# A nanobody against an oak small heat shock protein domain

The target was an SHSP (small heat shock protein) domain-containing protein from Quercus, possibly a single domain of it.

Target sequence: MAMENVRRRGIGGRAPSRNHIVEEFVPYSGWTEDVNGRYLLIDLPGFKKEDIKLSIDGSGNMTATGQRQVNEDKMVYFDQSFKLPEKSDADKISGRFEGEILYVTVPKQAVKENVSD

The site was mostly strand surface, including Val22, Glu24, Thr65, Gln67, Met75, Tyr77 and Asp79, with loop residues such as His20 alongside. The binder was a 122-residue nanobody, numbered sequentially along its chain.

Starting design: QVQLQESGGGLVQAGGSLRLSCAASGTIYIIKLAGWYRQAPGKEREFVATIGRFGNAKYADSVKGRFTISRDNAKNTVYLQMNSLKPEDTAVYYCAVVAAISPGGRRRREYWGQGTQVTVSS

Structure prediction before any mutation:
């Protein structure tokens, strides 16, 4: 007996909903900056804080990922990587999630003072 | 070209355990998301579990506390440990992955296995 749902594509009477049980979501995002630091804002409609992971590697890359259930048979996920701006203080990066927006604060490295101490 | 091979299915009595494996082979840079889905005869395919790149897992309510998804990135293999199996778990189980197929993770594709039968007898 053939496996109707997995092996059929297109014409043949299979509902289109079966071709994407896990759907990639590409969030809108953007950088802003002030005198104190740089801020990455990621628009994550429908996500909750517990759905989201933020990871920073030692090479200056930051990755935000998450997954959530849209309904009983559909999951969406996102996985987006961002290059940290130059002279970022990676040890002090922080995030908060509010209003379905992930706010990532990327402080600037302290300016090196040229002093004879 | 990525291929998925499920294994570990079979016949088991209610209350028993099975461990499914899904080995991904071919040109894979990283598995961004992996999951298990199942379909019983006459029913629509349903979500069972997913696991993200950093190990964050999600489960269908019907399997929480009984099933555990895990992954071994070095082997590009995804597992589903199924404990306390019930006749209602009888289905064909499908592995699916979203994988990056190039450095940097920009090119990605979705792949599905052929399925493995799990039958739980009363």
């Amino acid at each position: 007996m053939a496996m109707e749902n997995v092996r059929r594509r297109g014409i043949g009477g299979r509902a289109p909903s079966r071709n994407h049980i896990v759907e990639e979501f590409v969030p809108y995002s953007g950088w802003t900056e002030d005198v104190n630091g740089r801020y990455l804002l990621i628009d994550l409609p429908g996500f909750k804080k517990e759905d989201i992971k933020l990871s920073i590697d030692g090479s200056g890359n930051m990755t935000a990922t998450g997954q959530r259930q849209v309904n009983e048979d559909k999951m969406v996920y996102f996985d987006q990587s961002f290059k940290l701006p130059e002279k970022s203080d990676a040890d002090k990066i922080s995030g908060r999630f509010e209003g379905e927006i992930l706010y990532v604060t990327v402080p600037k490295q302290a300016v090196k003072e040229n002093v004879s101490d | 070209q990525v291929q998925l091979q499920e294994s570990g299915g079979g016949l088991v009595q209610a209350g028993g355990s099975l461990r499914l494996s899904c080995a991904a082979s071919g040109t894979i840079y990283i598995i961004k998301l992996a999951g298990w889905y199942r379909q019983a005869p006459g029913k629509e395919r349903e979500f069972v579990a997913t696991i993200g790149r950093f190990g964050n897992a999600k489960y269908a309510d019907s399997v929480k506390g009984r099933f555990t998804i895990s992954r071994d990135n070095a082997k590009n293999t995804v597992y589903l440990q199924m404990n306390s199996l019930k006749p209602e778990d009888t289905a064909v189980y499908y592995c699916a992955v979203v994988a990056a197929i190039s450095p940097g993770g920009r090119r990605r594709r979705e792949y599905w296995g052929q399925g493995t039968q799990v039958t739980v007898s009363s």

Every structure and binding effect described here was computed, not measured. Each round changed the best design so far, called the reference, and was compared with it.

## Round 1

When Thr50 to Ser, Gly52 to Phe, Phe54 to Met and Arg108 to Asp were introduced, the predicted verdict was severe impairment. No reliable complex emerged. The binder's Thr50 had hydrogen-bonded to target Gln67, which Gly52 grazed, and Phe54 had rested on target Ser55, Thr63 and Thr65. Asp108 may have been repelled by target Glu24, the arginine's salt-bridge partner, but no single change could be blamed.

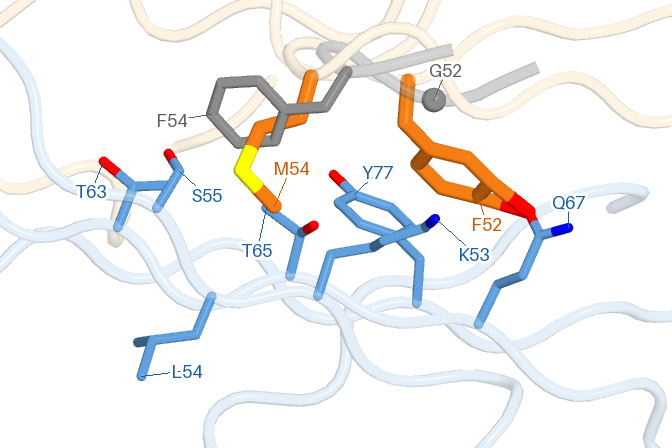
Phe54 to Met and Gly52 to Phe near target Ser55, Thr63, Thr65 and Gln67, with old side chains gray, new ones orange and target residues blue. Each close-up shows one of several predicted models, with close polar atoms joined by dashes; the text counts only contacts that most of the models share.

## Round 2

Following Gly52 to Thr and Asn56 to Gly, the complex was predicted to be more stable, and this became the reference. In CDR2, Thr52 packed against target Gln67, plausibly filling space that glycine had left. Gly56 kept the backbone hydrogen bond to Gln67, which needs no side chain. The pose shifted, and the binder's Lys32 and Tyr37 gained hydrogen bonds to the target backbone. The two changes shared the credit.

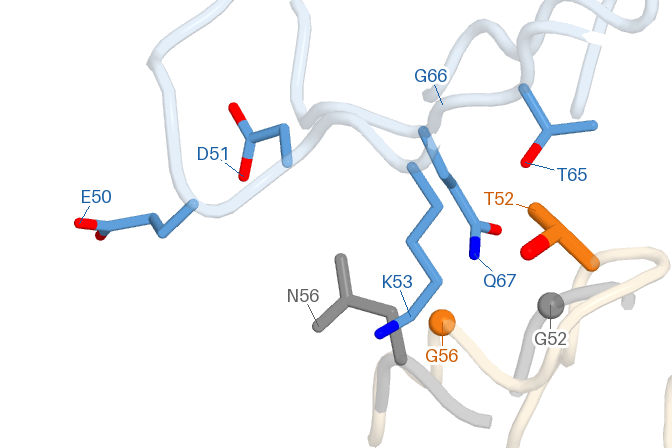
Asn56 to Gly and Gly52 to Thr, with target Thr65, Gly66 and Gln67.

## Round 3

For Arg53 to Thr, predicted affinity went sharply down. The CDR2 arginine had formed a salt bridge with target Asp79, and without it no dependable pose was found. Short, neutral threonine presumably offered neither the reach nor the charge.

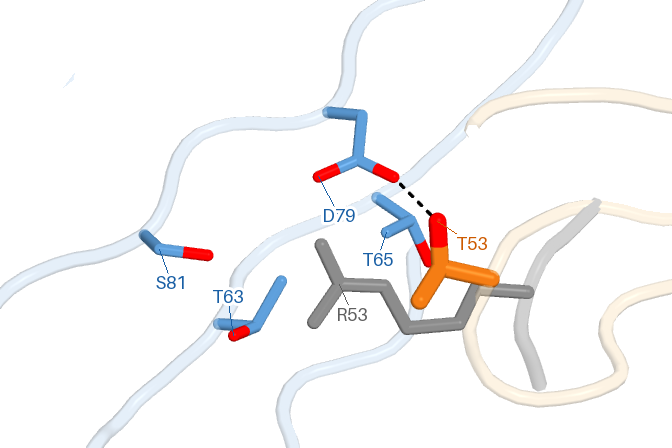
Arg53 to Thr, with target Asp79 and Ser81.

## Round 4

For this binder, Phe54 to Asp with Lys58 to Leu hindered predicted binding. In a shifted pose, Asp54 hydrogen-bonded to target Ser55 and Thr65 but no longer packed against Ser55 or Thr63. Leu58 stayed against target Gln67 and Met75 without lysine's salt bridge to Asp51. The new hydrogen bonds apparently did not repay these losses, or the cost of partly burying a charge.

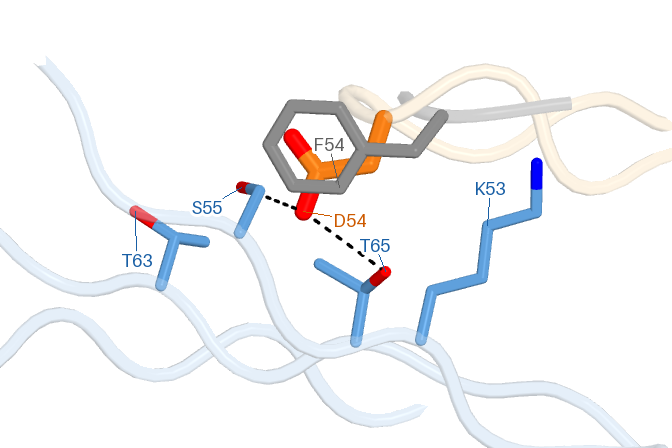
Phe54 to Asp, with target Lys53, Ser55, Thr63 and Thr65.

## Round 5

With Thr50 to Ile, Arg53 to Gly, Phe54 to Pro and Lys58 to Tyr, the binder ranked far below the reference in predicted binding. It had no credible placement. The new side chains could not reproduce the hydrogen bond to target Gln67 or the salt bridges to Asp79 and Asp51. Given round 3, losing Arg53 may have been enough.

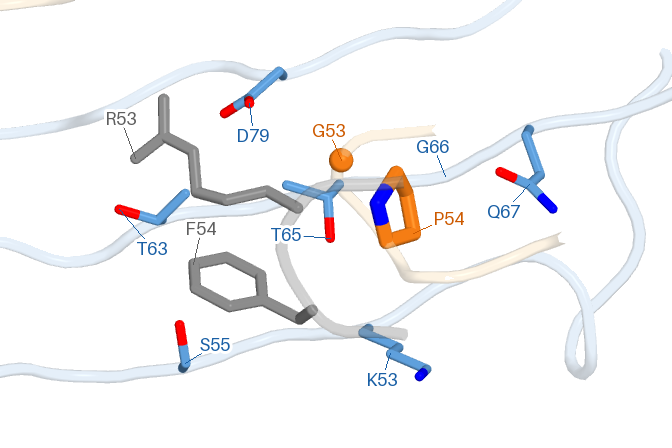
Phe54 to Pro and Arg53 to Gly, with target Ser55, Thr63, Thr65 and Asp79.

## Round 6

Predicted binding after Arg53 to Tyr was greatly reduced. Again the pose was unresolved. Tyrosine is large and can donate a hydrogen bond, so bulk and polarity seemed poor substitutes for arginine's charged group at target Asp79.

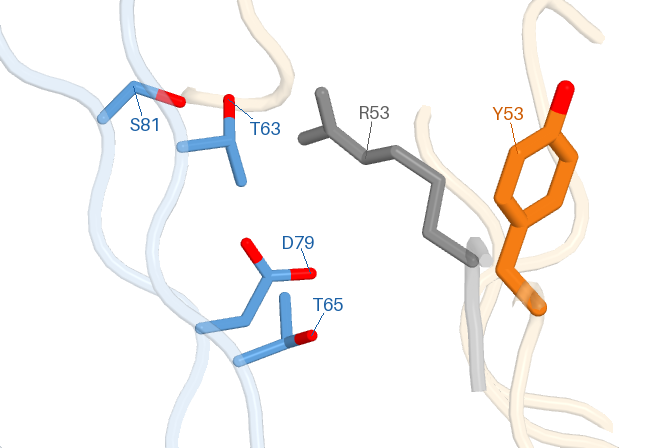
Arg53 to Tyr, with target Thr65, Asp79 and Ser81.

## Round 7

Once Arg53 to Lys, Phe54 to Ile, Val97 to Thr and Arg108 to Tyr were introduced, the computed verdict was heavy impairment. No trustworthy complex remained. Lysine kept a positive charge for target Asp79, but Tyr108 could not form the salt bridge to Glu24. The binder's Val97 had only brushed target Ile11. Whether lysine alone could replace Arg53 stayed open.

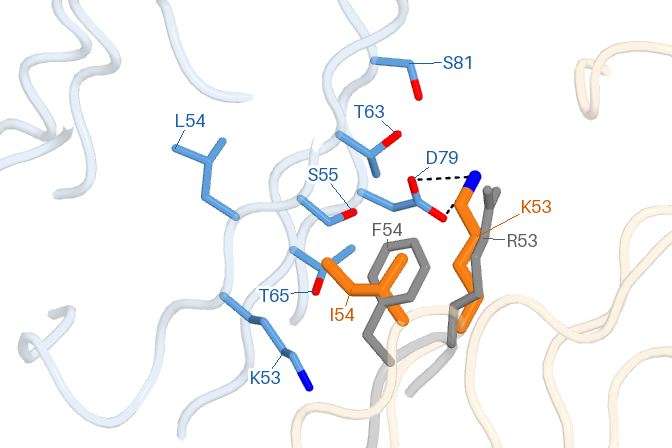
Phe54 to Ile and Arg53 to Lys, with target Ser55, Thr63, Thr65 and Asp79.

## Round 8

Following Phe54 to Leu, the modelled complex was more stable, and the change was carried forward. Leucine kept the packing on target Ser55, Thr63 and Thr65 and extended it to the target's Lys53 and Leu54. Its smaller, flexible side chain probably settled onto the strands better than a flat ring. The binder's Arg53 also gained a hydrogen bond to target Ser81, while Lys32 lost its bond to the Asp79 backbone.

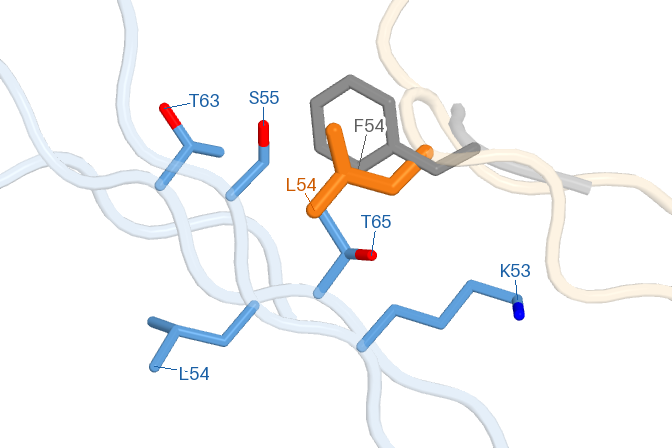
Phe54 to Leu, with the target's Lys53, Leu54, Ser55, Thr63 and Thr65.

## Round 9

For Gly56 to Tyr, Arg107 to Leu, Arg108 to Phe and Tyr111 to Trp, expected affinity fell steeply. The binder could not be placed with confidence. Its positions 107 and 111 had made no lasting contact, so likelier causes were crowding at 56, whose backbone had bonded to target Gln67, or loss of the salt bridge from 108 to Glu24.

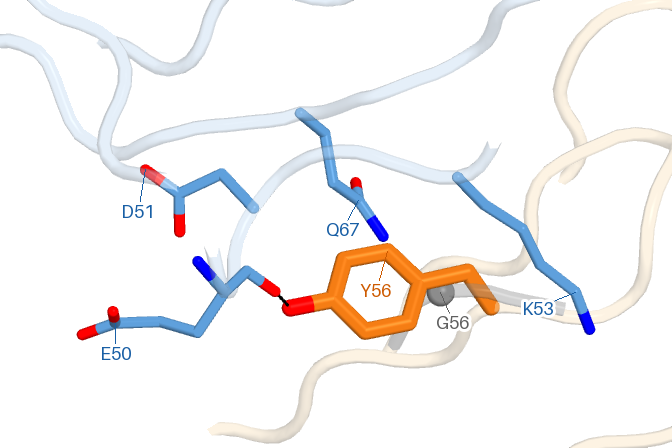
Gly56 to Tyr, with target Asp51, Lys53 and Gln67.

## Round 10

In this binder, Lys58 to Asn hindered modelled binding. Lysine had paired with target Asp51 and lain against Gln67 and Met75. The shorter, neutral asparagine kept only Gln67, and as the pose moved, framework Phe47 also left Met75. These losses plausibly explained the decline.

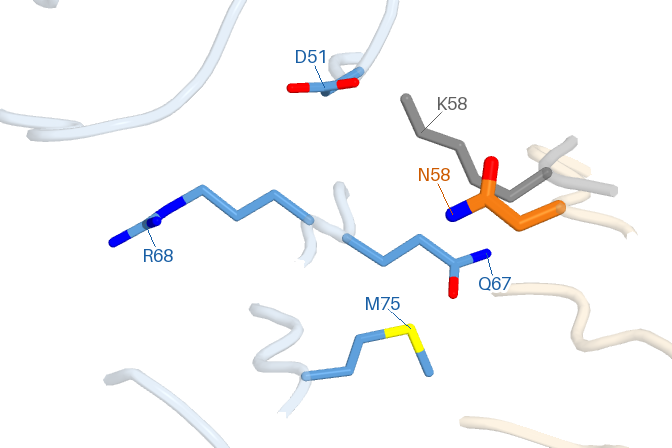
Lys58 to Asn, with target Asp51, Gln67 and Met75.

## Round 11

With Leu33 to Ser, the binder's predicted binding ranked far beneath the reference. This CDR1 leucine had covered target Val22 and Tyr77. Small, polar serine gave no convincing pose, suggesting that this patch needed a hydrophobic partner.

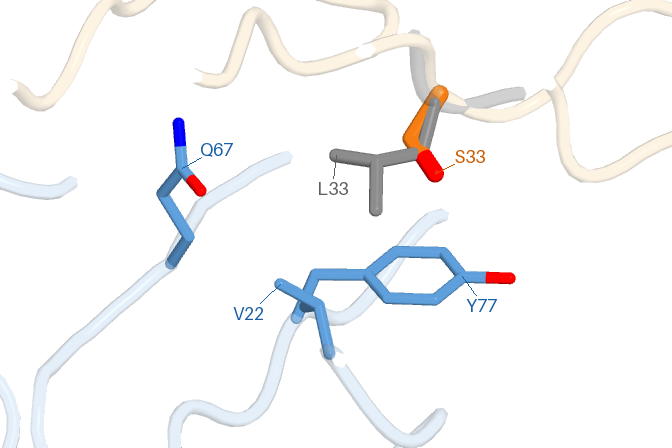
Leu33 to Ser, laid onto the earlier design's pose, with target Val22, Gln67 and Tyr77.

## Round 12

Predicted binding after Lys58 to Asn and Val98 to Ile was about unchanged, and the reference stayed. Asn58 again gave up target Asp51 and Met75. In CDR3, Ile98 packed against target Tyr77, which valine had only grazed. Comparison with round 10 suggested that isoleucine's extra carbon offset the cost of Asn58.

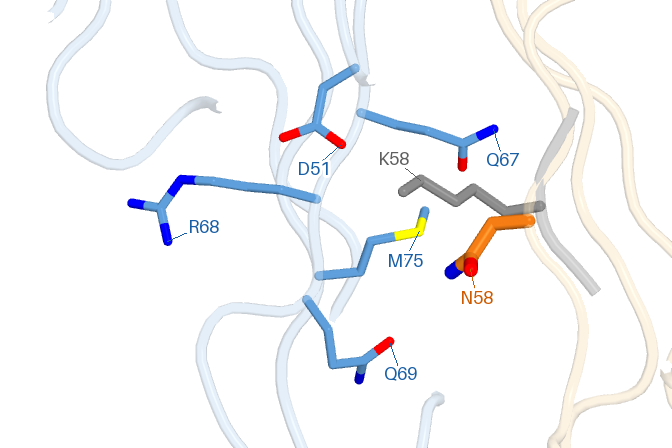
Lys58 to Asn, with target Asp51, Gln67, Gln69 and Met75.

## Round 13

When Ile30 to Asn, Lys58 to Asn, Ala100 to Arg and Glu110 to Leu were introduced, the predicted verdict was impairment. In a shifted pose, Asn58 lost target Asp51 but retained Gln67 and Met75 and hydrogen-bonded to Gln69. The binder's positions 30 and 100 made no lasting contact, and Leu110 merely brushed target Glu4. As in round 10, the lost salt bridge may have mattered.

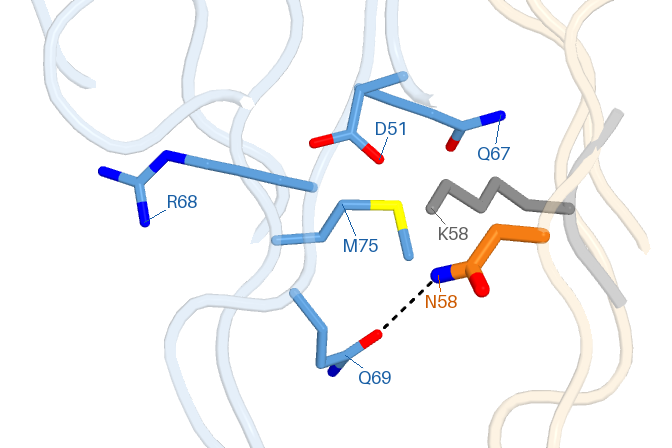
Lys58 to Asn, with target Asp51, Gln67, Arg68, Gln69 and Met75.

## Round 14

Following Leu33 to Gly, Thr50 to His, Gly56 to Tyr and Tyr111 to Trp, the complex was computed to be much less stable. No pose was reliable. Glycine removed the side chain covering target Val22 and Tyr77, perhaps sufficient given round 11. The rings at 50 and 56 may also have crowded target Gln67, to which both positions had hydrogen-bonded.

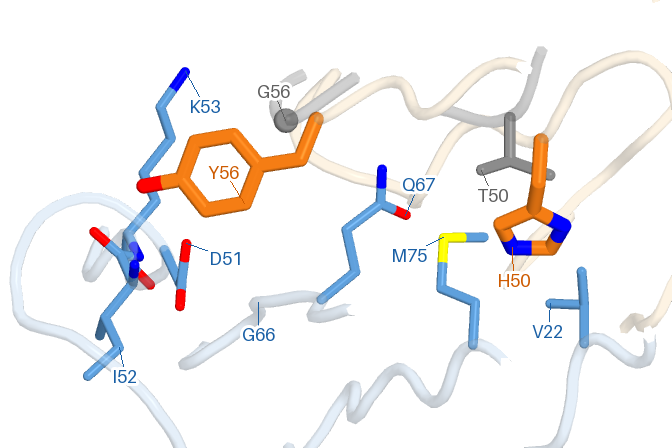
Gly56 to Tyr and Thr50 to His, with target Asp51, Gly66, Gln67 and Met75.

## Round 15

For Leu33 to Gly and Thr50 to Val, predicted affinity dropped far. The binder again lacked a dependable placement. Valine resembles threonine in shape but has no hydroxyl to offer target Gln67. Its effect could not be separated from the loss of leucine's packing on Val22 and Tyr77.

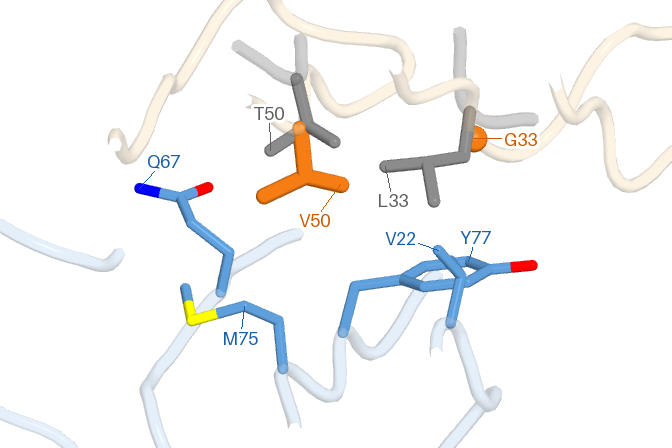
Thr50 to Val and Leu33 to Gly, with target Val22, Gln67, Met75 and Tyr77.

## Round 16

For this binder, Ile51 to Leu, Arg53 to Gln, Leu54 to Ile and Tyr111 to Asp greatly hindered predicted binding. The pose shifted, though Ile54 kept leucine's partners, position 51 still grazed target Gln67 and position 111 still had no steady contact. Gln53 replaced the salt bridge to target Asp79 with a neutral hydrogen bond and lost Ser81, making it the likeliest cause.

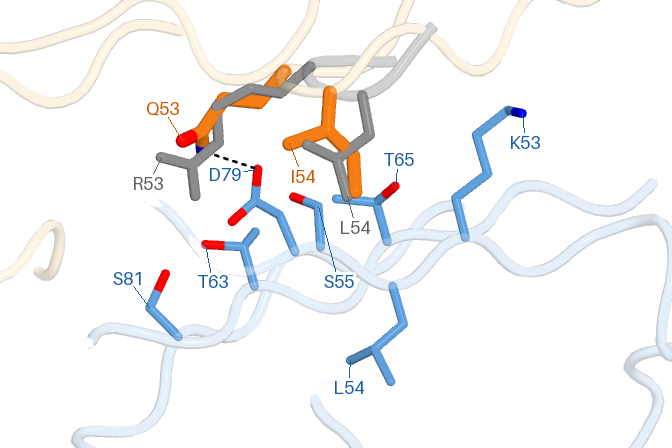
Leu54 to Ile and Arg53 to Gln, with target Ser55, Thr65, Asp79 and Ser81.

## Round 17

With Ile30 to Ser, Lys58 to Asn, Val98 to Ile and Gly105 to Ser, the binder ranked above the reference in predicted binding and replaced it. Ile98 packed on target Tyr77, and Asn58 gave up Asp51 and Met75 but hydrogen-bonded to Gln69. As the pose shifted, the binder's Lys32 gained Tyr77, Thr50 gained Met75 and Thr52 bonded to Thr65, while Leu33 left Val22 and Lys32 lost a salt bridge to Glu24.

Only the serines distinguished this design from round 12. Neither touched the target steadily, so their own contacts did not explain the gain.

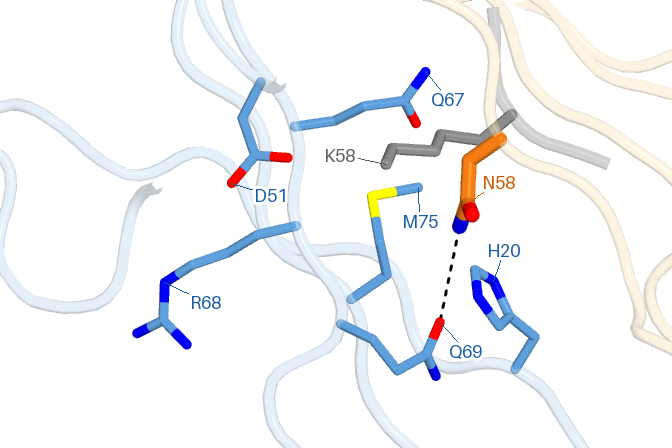
Lys58 to Asn, with target His20, Asp51, Gln67, Gln69 and Met75.

## Round 18

Predicted binding after Leu33 to Phe, Ala100 to Arg, Arg106 to Pro and Glu110 to Asp was reduced, and none was kept. Phe33 spread beyond target Tyr77 to Val22, Gln67 and Met75, but the pose moved and Asn58 lost its packing on Gln67. Pro106 gave up a glancing contact with target Val26, and positions 100 and 110 stayed unengaged. The ring may have displaced CDR2, although the CDR3 changes could also have contributed.

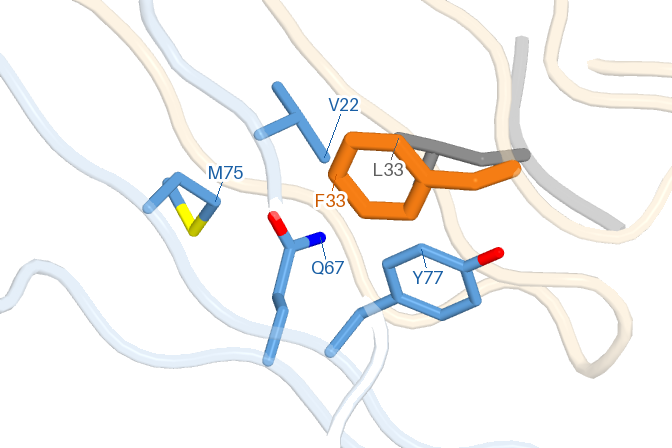
Leu33 to Phe, with target Val22, Gln67, Met75 and Tyr77.

## The final design

The round 17 design was best overall, with a confidently modelled interface and far better predicted binding than the start. It carried Ser30, Thr52, Leu54, Gly56, Asn58, Ile98 and Ser105.

Final sequence: QVQLQESGGGLVQAGGSLRLSCAASGTIYSIKLAGWYRQAPGKEREFVATITRLGGANYADSVKGRFTISRDNAKNTVYLQMNSLKPEDTAVYYCAVIAAISPGSRRRREYWGQGTQVTVSS

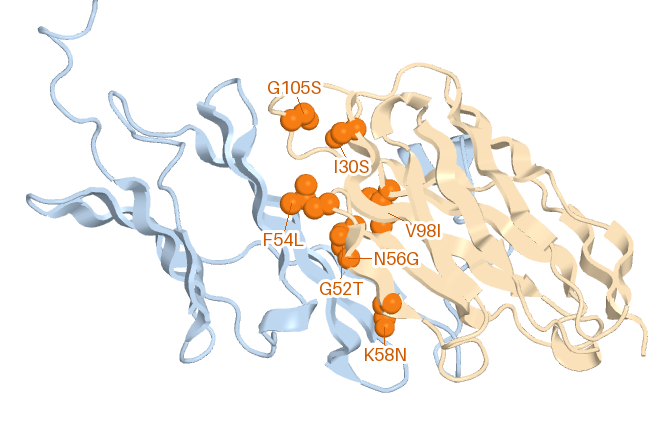
The whole final complex, with the target pale blue, the binder pale orange and side chains that differ from the start as orange spheres.

## What this target wants

The predictions favored positive charge opposite the target's acidic residues. Binder Arg53, against Asp79 and Ser81, had the strongest support, since every design replacing it fared far worse. Lys32 also paired with Asp79, and Arg108 with Glu24, although neither was tested alone.

They favored medium-sized aliphatic side chains for packing: leucine at 54 over target Ser55, Thr63 and Thr65, and Leu33 and Ile98 against Tyr77. Around target Gln67, they favored compact residues, namely Thr50, Thr52 and Gly56, though the evidence came from combined changes. Position 58 depended on context: lysine paired with Asp51, and asparagine came out ahead only alongside Ile98, Ser30 and Ser105.

The predictions argued against removing the charge at 53 or shrinking Leu33 and, less certainly, against rings at 50, 52 or 56 and aspartate at 54 or 108. Additional contacts did not by themselves mean better predicted binding.